Biochemist: The target is the urease accessory protein UreE from Alphaproteobacteria: MPYRSTEVLSSSAVDRAPLHRVTLTHDQRHLRRKLLHLENDDVVMLDLKEPVMLADGDLLVLEGGGYIEVKAAEEDLYEIRPRDRLHLIELAWHLGNRHLPAAVEEGRILIARDAVIRAMLEGLGAAVSDVVEPFQPLRGAYHGTGGHHHHGHHGDHHHYG

The starting design is a 92-residue minibinder: MSEREARLVRDRLRLVEVLERVMGSIPDPAARRRIAEVLAEARGLSPRERPRVASEILTEEDLDEILQYVDPEDANILFRLAYEILELRRRR

Computed backbone of the complex, before any changes:
């Protein structure tokens, strides 16, 4: 029997444990209407009034009570390590100038793997390595205005779960 | 028959109607062709058998696209039908 959800809350809004979880890649977290497969093989009918970008820890509010927790799936990423903080800022600017989704942290940046972008970053002096981790890139200033952008990829194949 | 089962029977009776209505809104020609194939094959079947035919022809990506473009008035019906179709696909 499917659950139904028409509302999303951030994890900070609730002190109750979720009933179940749904694990989604970054590209799968910009949603309005979808049948979502939970980790226990149950299904949620997500039917939101407006599109949202779901973050790790967000809660889908169930009709009839309870919550489904959104978990960010592990993805194949590059870990980009700068020489220092100014270098990190420079690398982030280059990635942002290319409209690449990037998770920017105090000592590293994470991006989806792309060999052309790796070559650019190594040419700028960054240390780049392969990691498998959840991907939560920074939201752009215009978040909620459109669909997915695939600026580092050609076409819509092979990288969706 | 429970109220839930009666609702499902009513939804199945409307499967052809609601797919016909959403088909014109679907931008992808391949998805439209698969919906048309469902409609053509479903006409000769009892309402009880129509979700099975849909499950054999439509992909899960087709169901997501249908739900994206469905009129709000049809959304709850199509969500319930899409769930049934998905469950039938899982059994194959």
């Amino acid at each position: 029997m499917p659950y139904r959800s028409t509302e999303v809350l951030s994890s900070s809004a609730v002190d109750r444990a979720p009933l179940h979880r749904v694990t989604l890649t970054h590209d799968q977290r910009h949603l309005r209407r979808k049948l979502l497969h939970l980790e226990n093989d149950d299904v949620v009918m997500l039917d939101l009034k407006e599109p949202v970008m779901l973050a790790d820890g967000d809660l889908l509010v169930l009709e009839g009570g309870g919550y489904i927790e959104v978990k960010a799936a592990e993805e194949d990423l590059y870990e980009i390590r700068p020489r220092d903080r100014l270098h990190l800022i420079e690398l982030a600017w280059h990635l942002g100038n290319r409209h690449l989704p990037a998770a920017v942290e105090e000592g590293r940046i994470l991006i989806a793997r792309d060999a052309v972008i790796r070559a650019m970053l190594e040419g700028l002096g960054a240390a780049v390595s392969d990691v498998v981790e959840p991907f939560q890139p920074l939201r752009g200033a215009y978040h909620g205005t459109g669909g997915h952008h695939h600026h580092g990829h050609h076409g819509d194949h092979h990288h969706y779960g | 028959m429970s109220e839930r089962e009666a609702r499902l029977v009513r939804d199945r009776l409307r499967l052809v109607e609601v797919l016909e209505r959403v088909m014109g809104s679907i931008p992808d020609p391949a998805a439209r062709r698969r919906i048309a194939e469902v409609l053509a094959e479903a006409r000769g079947l009892s309402p009880r058998e129509r979700p099975r035919v849909a499950s054999e022809i439509l992909t899960e990506e087709d169901l997501d696209e249908i739900l994206q473009y469905v009129d709000p008035e049809d959304a709850n019906i199509l969500f319930r039908l899409a769930y049934e179709i998905l469950e039938l696909r899982r059994r194959r």

How does it sit?

Structural biologist: Every structure and outcome here is a prediction, not a measurement. The binder lays helices 4 and 5 and their connecting loop against the target's strands. From helix 4, Glu60 hydrogen-bonds to target His37, and Asp64 forms a salt bridge with target Lys34. The backbones of binder Leu67 and Val70 hydrogen-bond to target Arg33. From helix 5, Asn76 reaches target Arg4, while Phe79 and Tyr83 cover a patch including target Leu35, Val43 and Met45.

Biochemist: What does V70L do in the binder's loop?

Structural biologist: Predicted affinity decreases. Valine's backbone bonded to target Arg33, and with the longer leucine the binder has no reliable placement. Leucine offers the same backbone groups, so that contact doesn't explain the loss.

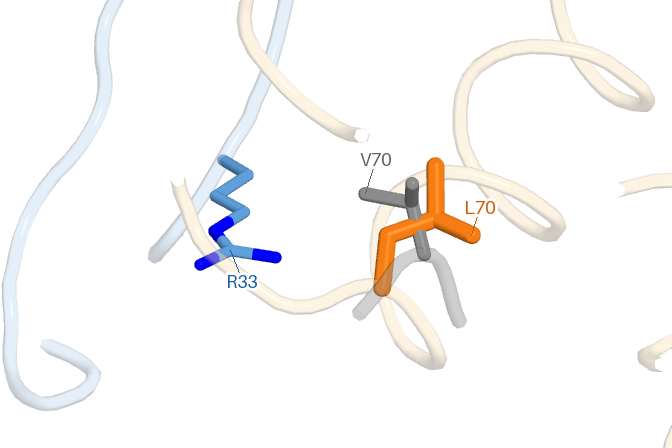
V70L beside target Arg33, with the old side chain in gray, the new one in orange and the target in blue. Only one of the repeated predictions is pictured each time, with dashes for its possible hydrogen bonds; some don't hold up in repeat predictions, and the text doesn't count them.

Biochemist: What about D64E, V70E and Y83V together?

Structural biologist: The predicted effect is negative, and the binding mode becomes uncertain. Asp64 paired with target Lys34, Val70 bonded to target Arg33, and Tyr83 lay against target Met1, Pro2 and Val43. Losing the aromatic ring could matter, but the three effects can't be separated.

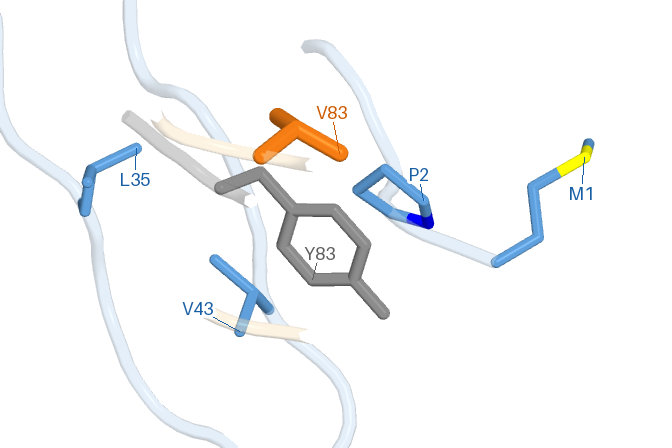
Y83V with target Met1, Pro2, Leu35 and Val43.

Biochemist: And D64Y, in helix 4?

Structural biologist: It is expected to reduce affinity. No dependable complex emerges, plausibly because a bulky, neutral tyrosine cannot replace aspartate's salt bridge to target Lys34.

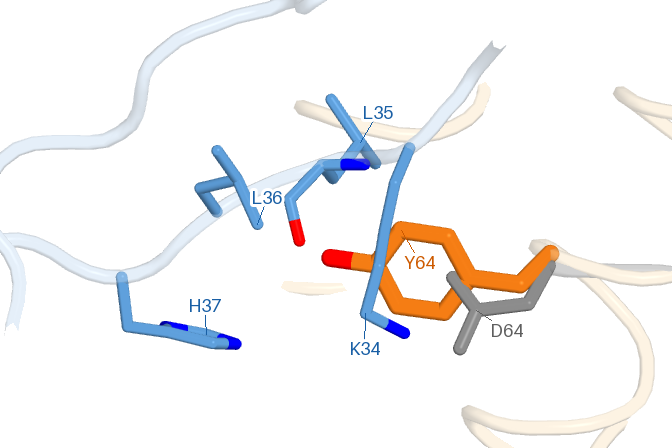
D64Y laid onto the earlier pose, with target Lys34, Leu35, Leu36 and His37.

Biochemist: How does E60D fare in the same helix?

Structural biologist: It gives a predicted loss. Glu60 rested on target His37 and hydrogen-bonded to it. Aspartate keeps the charge but is one carbon shorter and may not reach, though this variant's placement is too uncertain to tell.

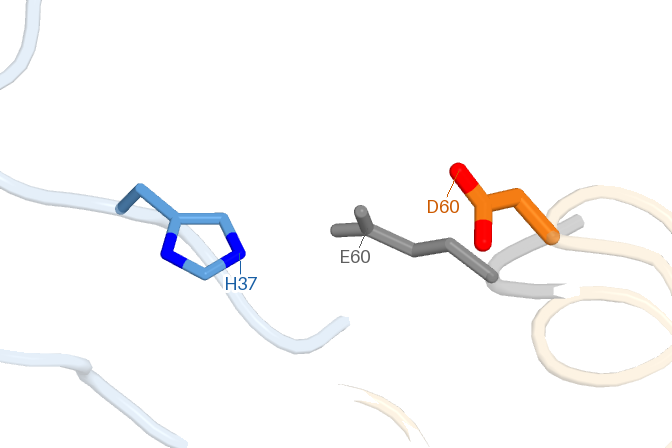
E60D beside target His37.

Biochemist: What happens with F79L, in helix 5?

Structural biologist: Predicted affinity increases, making this the best design so far. Phenylalanine touched target Arg33, Leu35, Met45 and Asp47, and leucine keeps Met45 and Asp47. Binder Ala75 now meets target Arg33, while binder Leu67 leaves target Leu35. A smaller hydrophobic side chain may let the helix settle more comfortably.

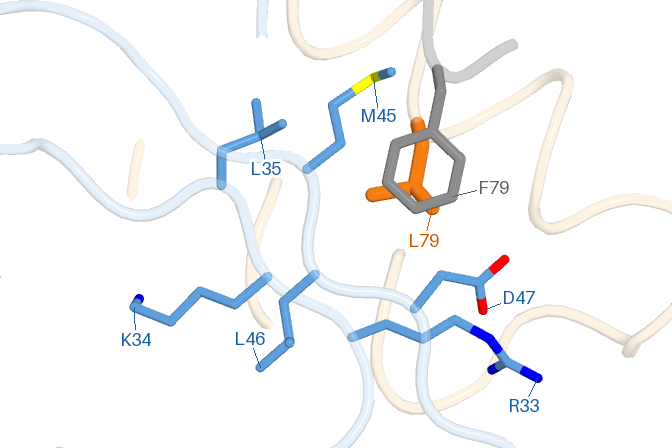
F79L among target Arg33, Leu35, Met45 and Asp47.

Biochemist: Keeping Leu79, what do Q68R and V70E do?

Structural biologist: They bring a large predicted loss, with no well-defined complex. Binder Gln68 grazed target Arg33, while Val70 bonded to it and lay against it. Arginine may be repelled there, and glutamate removes a nonpolar side chain, but either could be responsible.

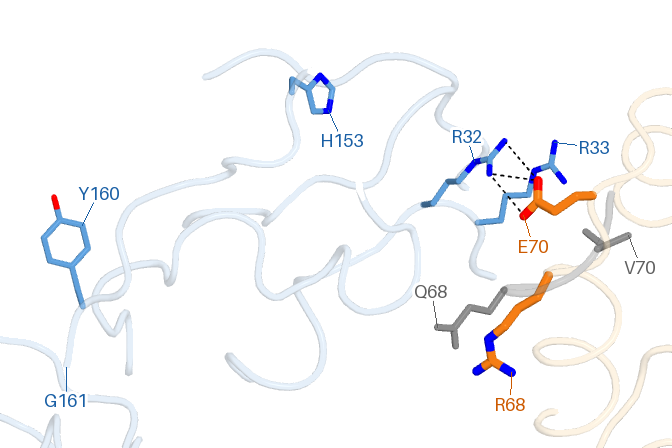
Q68R and V70E with target residues including Arg32 and Arg33.

Biochemist: And V70L, now alongside Leu79?

Structural biologist: Here it is computed to be favorable, and it is carried forward. Leu70 keeps the backbone bond to target Arg33, and the binder shifts. Its Asp64 gains a hydrogen bond to the backbone of target Leu35, and its Leu67 meets target Lys34 and Met45, although its Glu60, Ala75 and Asn76 give up contacts. The same substitution was unfavorable with Phe79, so its effect depends on the surrounding sequence.

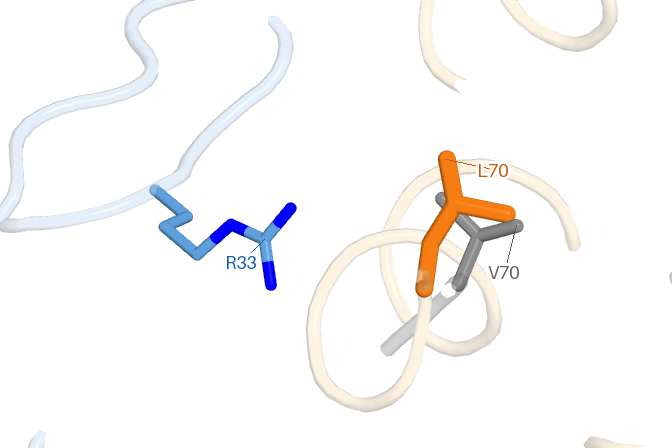
V70L near target Arg33, with the old binder laid onto the new pose.

Biochemist: What comes of G24P with L86H?

Structural biologist: Predicted affinity decreases sharply, and the binder can't be placed with confidence. Its Leu86, in helix 5, rested on target Val43, while Gly24, in helix 1, had no lasting contact. Proline may disrupt that helix, but this pair doesn't isolate the cause.

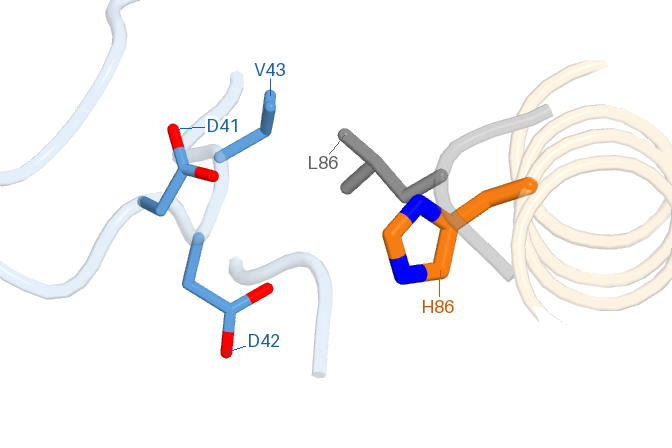
L86H laid onto the earlier pose, with target Asp41, Asp42 and Val43.

Biochemist: How about V22A, Y69D and L86H?

Structural biologist: That is a predicted gain, and all three enter the best design so far. His86 lies against target His37 instead of Val43. In the loop, Tyr69 had no steady contact, whereas Asp69 brushes target Arg32, Arg33 and His151, where negative charge should suit the arginines. Binder position 22 makes no steady contact either way. The pose shifts, and the backbone of binder Gln68 bonds to both arginines, while the recent gains at Asp64 and Leu67 disappear. No single substitution can be credited, but His86 is evidently tolerated, which points to proline in the previous variant.

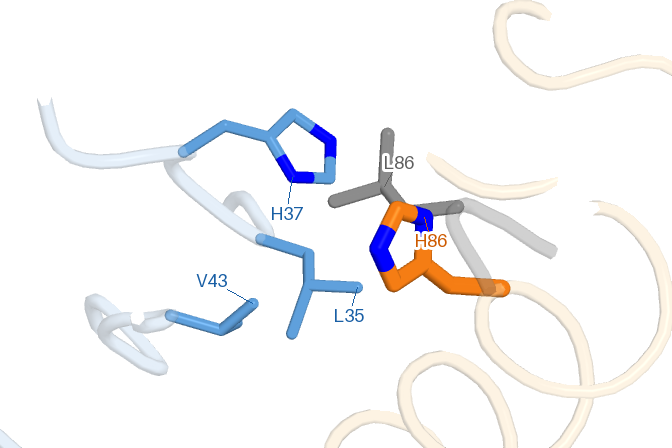
L86H with target Leu35, His37 and Val43, the old binder laid onto the new pose.

Biochemist: From there, what does N76K do in helix 5?

Structural biologist: The predicted effect is strongly negative. Asparagine hydrogen-bonded to target Arg4, and lysine puts a positive charge beside that arginine, so repulsion is the likely cause. Binder Gln68 also loses its backbone bond to target Arg33.

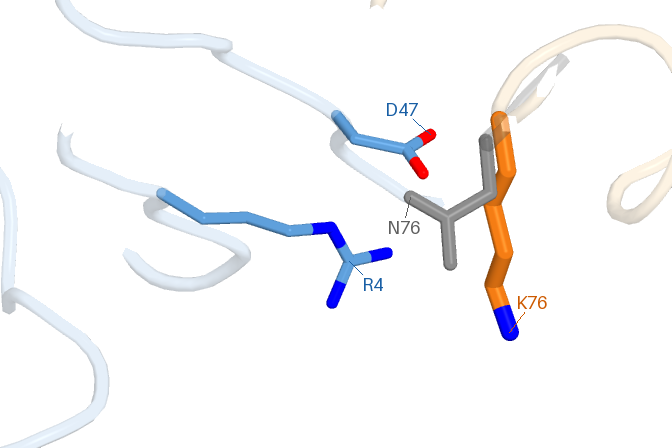
N76K with target Arg4 and Asp47.

Biochemist: And P72Q, early in that helix?

Structural biologist: It is expected to reduce affinity greatly. Proline only skimmed target Arg33 and Asp47, and glutamine hydrogen-bonds to both, so those contacts don't explain it. Binder Leu79 does lose touch with target Lys34, and proline's rigidity may help shape the start of the helix.

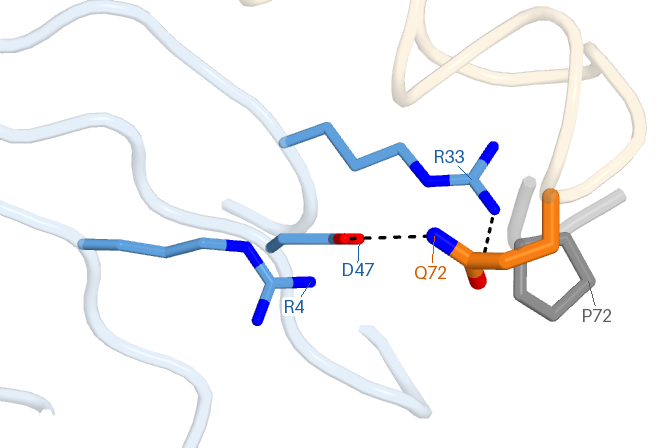
P72Q with target Arg4, Arg33 and Asp47.

Biochemist: What about D69Q in the loop?

Structural biologist: Predicted affinity decreases steeply. Aspartate made only glancing contact with target Arg32, Arg33 and His151. Glutamine makes no steady contact, and neighboring binder Gln68 loses its backbone bonds to both arginines. The negative charge probably helps hold the loop against this basic patch.

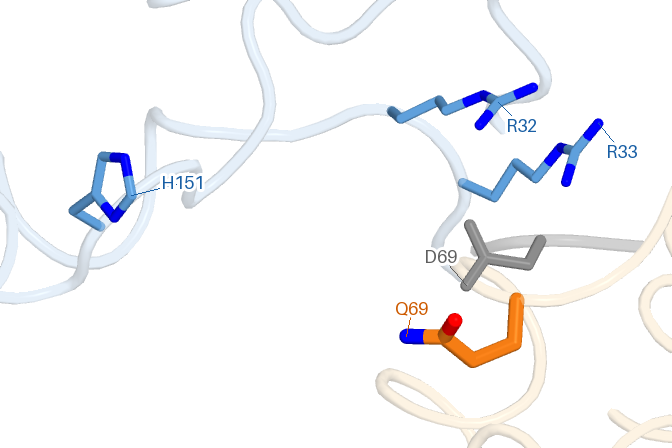
D69Q with target Arg32, Arg33 and His151.

Biochemist: How do N76E and L78M fare in helix 5?

Structural biologist: Together they are expected to enhance affinity, and both are kept. Where asparagine offered a hydrogen bond, Glu76 lies along target Arg4 and forms a salt bridge. Neither leucine nor methionine at binder position 78 steadily touches the target. Charge pairing is the likelier explanation and fits the lysine result, though Glu76 isn't tested alone.

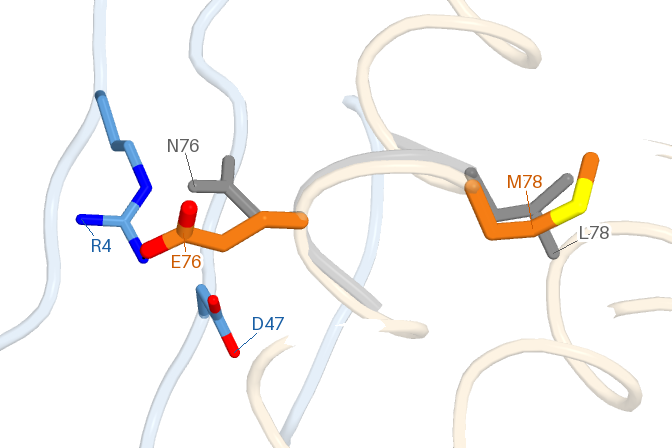
N76E and L78M with target Arg4 and Asp47.

Biochemist: What follows from Y83R with H86L?

Structural biologist: The pair is computed to be highly unfavorable, leaving no trustworthy pose. Binder Tyr83 covered target Pro2, Leu35 and Val43, and His86 leaned on target His37. A charged arginine seems ill suited to tyrosine's nonpolar patch, though removing the histidine may contribute.

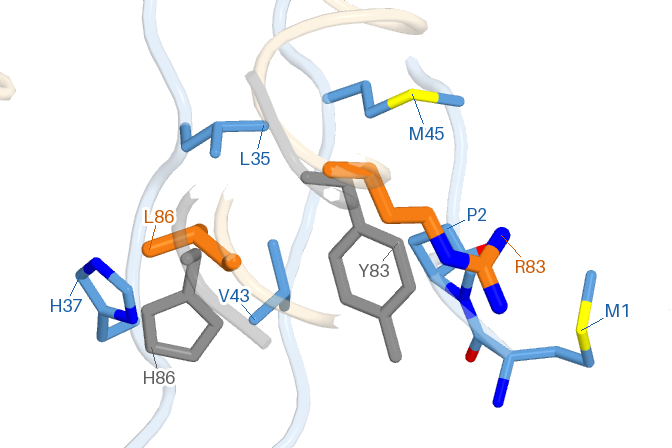
Y83R and H86L laid onto the earlier pose, near target Pro2, Leu35, His37 and Val43.

Biochemist: What does L79Q do?

Structural biologist: It causes a large predicted loss. In the best design so far, Leu79 touches target Lys34, Met45 and Asp47. Glutamine keeps the latter two, and binder Ala82 parts from target Leu35. Binder Glu60 gains a hydrogen bond to target His37, but burying a polar amide against methionine probably costs more.

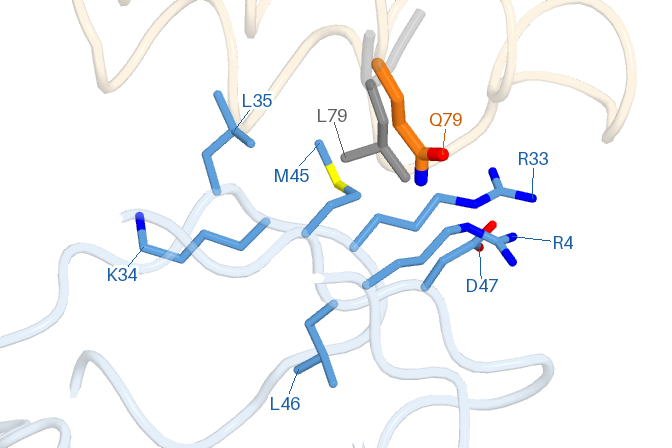
L79Q among target Lys34, Leu35, Met45 and Asp47.

Biochemist: And L79V?

Structural biologist: The predicted effect is markedly negative, and no clear binding mode remains. Valine is hydrophobic, but it is shorter and branches near the backbone. It may fail to span target Lys34, Met45 and Asp47 as leucine does, and it generally suits helices less well.

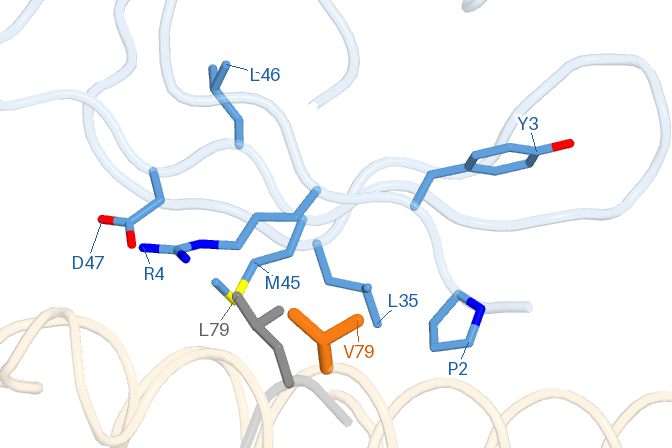
L79V near target Leu35, Met45, Leu46 and Asp47.

Biochemist: How does D64V turn out?

Structural biologist: Predicted affinity decreases greatly, with the binder's position unresolved. Valine cannot make aspartate's salt bridge to target Lys34. Together with the tyrosine variant, this suggests that the charge pair anchors helix 4.

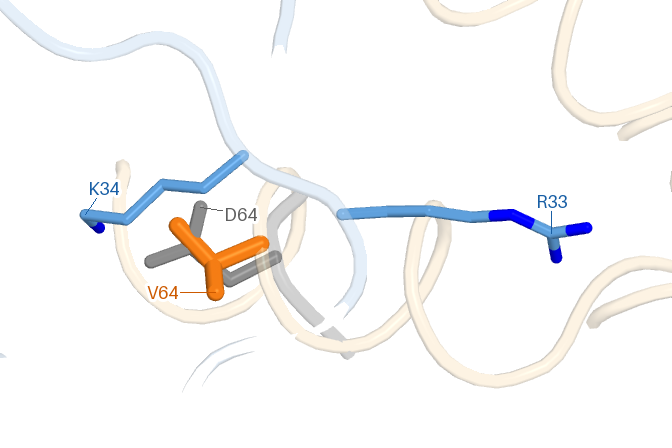
D64V laid onto the earlier pose, with target Arg33 and Lys34.

Biochemist: What about L70D?

Structural biologist: It is computed to be very unfavorable, and no convincing complex forms. Leu70 bonded to target Arg33 through its backbone, so a nearby arginine needn't call for an acidic side chain. Both variants containing Glu70 also fared poorly, suggesting that the loop needs a nonpolar residue here.

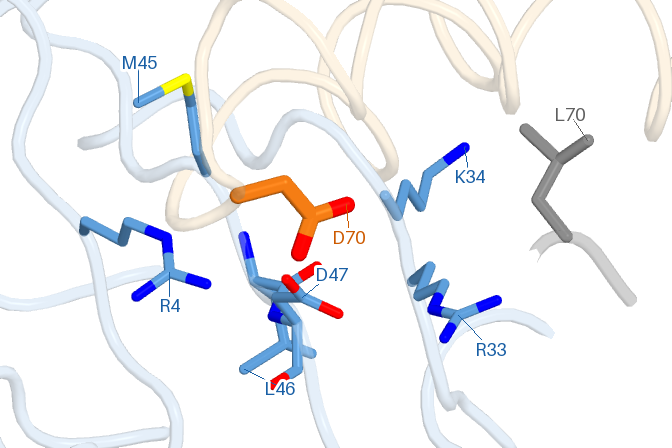
L70D laid onto the earlier pose, near target Arg33, Lys34, Met45 and Asp47.

Biochemist: Which design is best overall?

Structural biologist: The one carrying V22A, Y69D, V70L, N76E, L78M, F79L and L86H, which has a confidently modelled interface and a large predicted gain over the start: MSEREARLVRDRLRLVEVLERAMGSIPDPAARRRIAEVLAEARGLSPRERPRVASEILTEEDLDEILQDLDPEDAEIMLRLAYEIHELRRRR

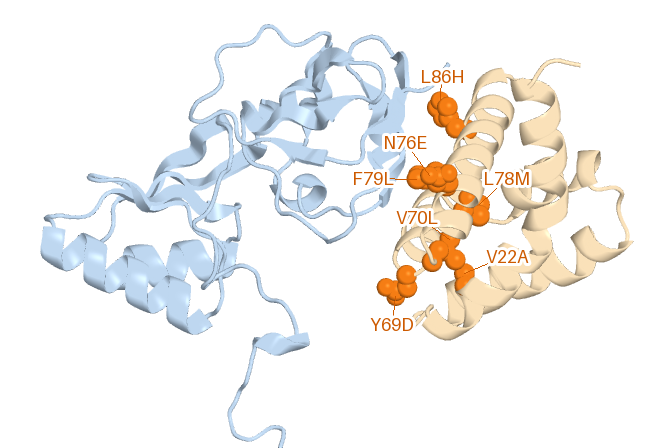
The final complex, with the target in pale blue, the binder in pale orange and side chains that differ from the start as orange spheres.

Biochemist: So what does this target want from a binder?

Structural biologist: The predictions favor a hydrophobic center flanked by acidic residues. At binder position 79, leucine fits against target Lys34, Met45 and Asp47 better than phenylalanine, valine or glutamine. Binder Tyr83 covers target Pro2, Leu35 and Val43, and His86 meets target His37, though both positions change only in combined variants. Around them, binder Asp64 pairs with target Lys34, Glu76 pairs with target Arg4, and Asp69 sits near target Arg32 and Arg33.

The backbone of binder residues 67, 68 and 70 bonds to that arginine pair, apparently supported by a nonpolar residue at 70 and proline at 72. The predictions disfavor removing the charge at 64 or 69, placing a positive charge at 76 or an acid at 70, and, in the starting design, shortening Glu60. They also disfavor trading Pro72 or Leu79 for polar glutamine, even when new hydrogen bonds appear.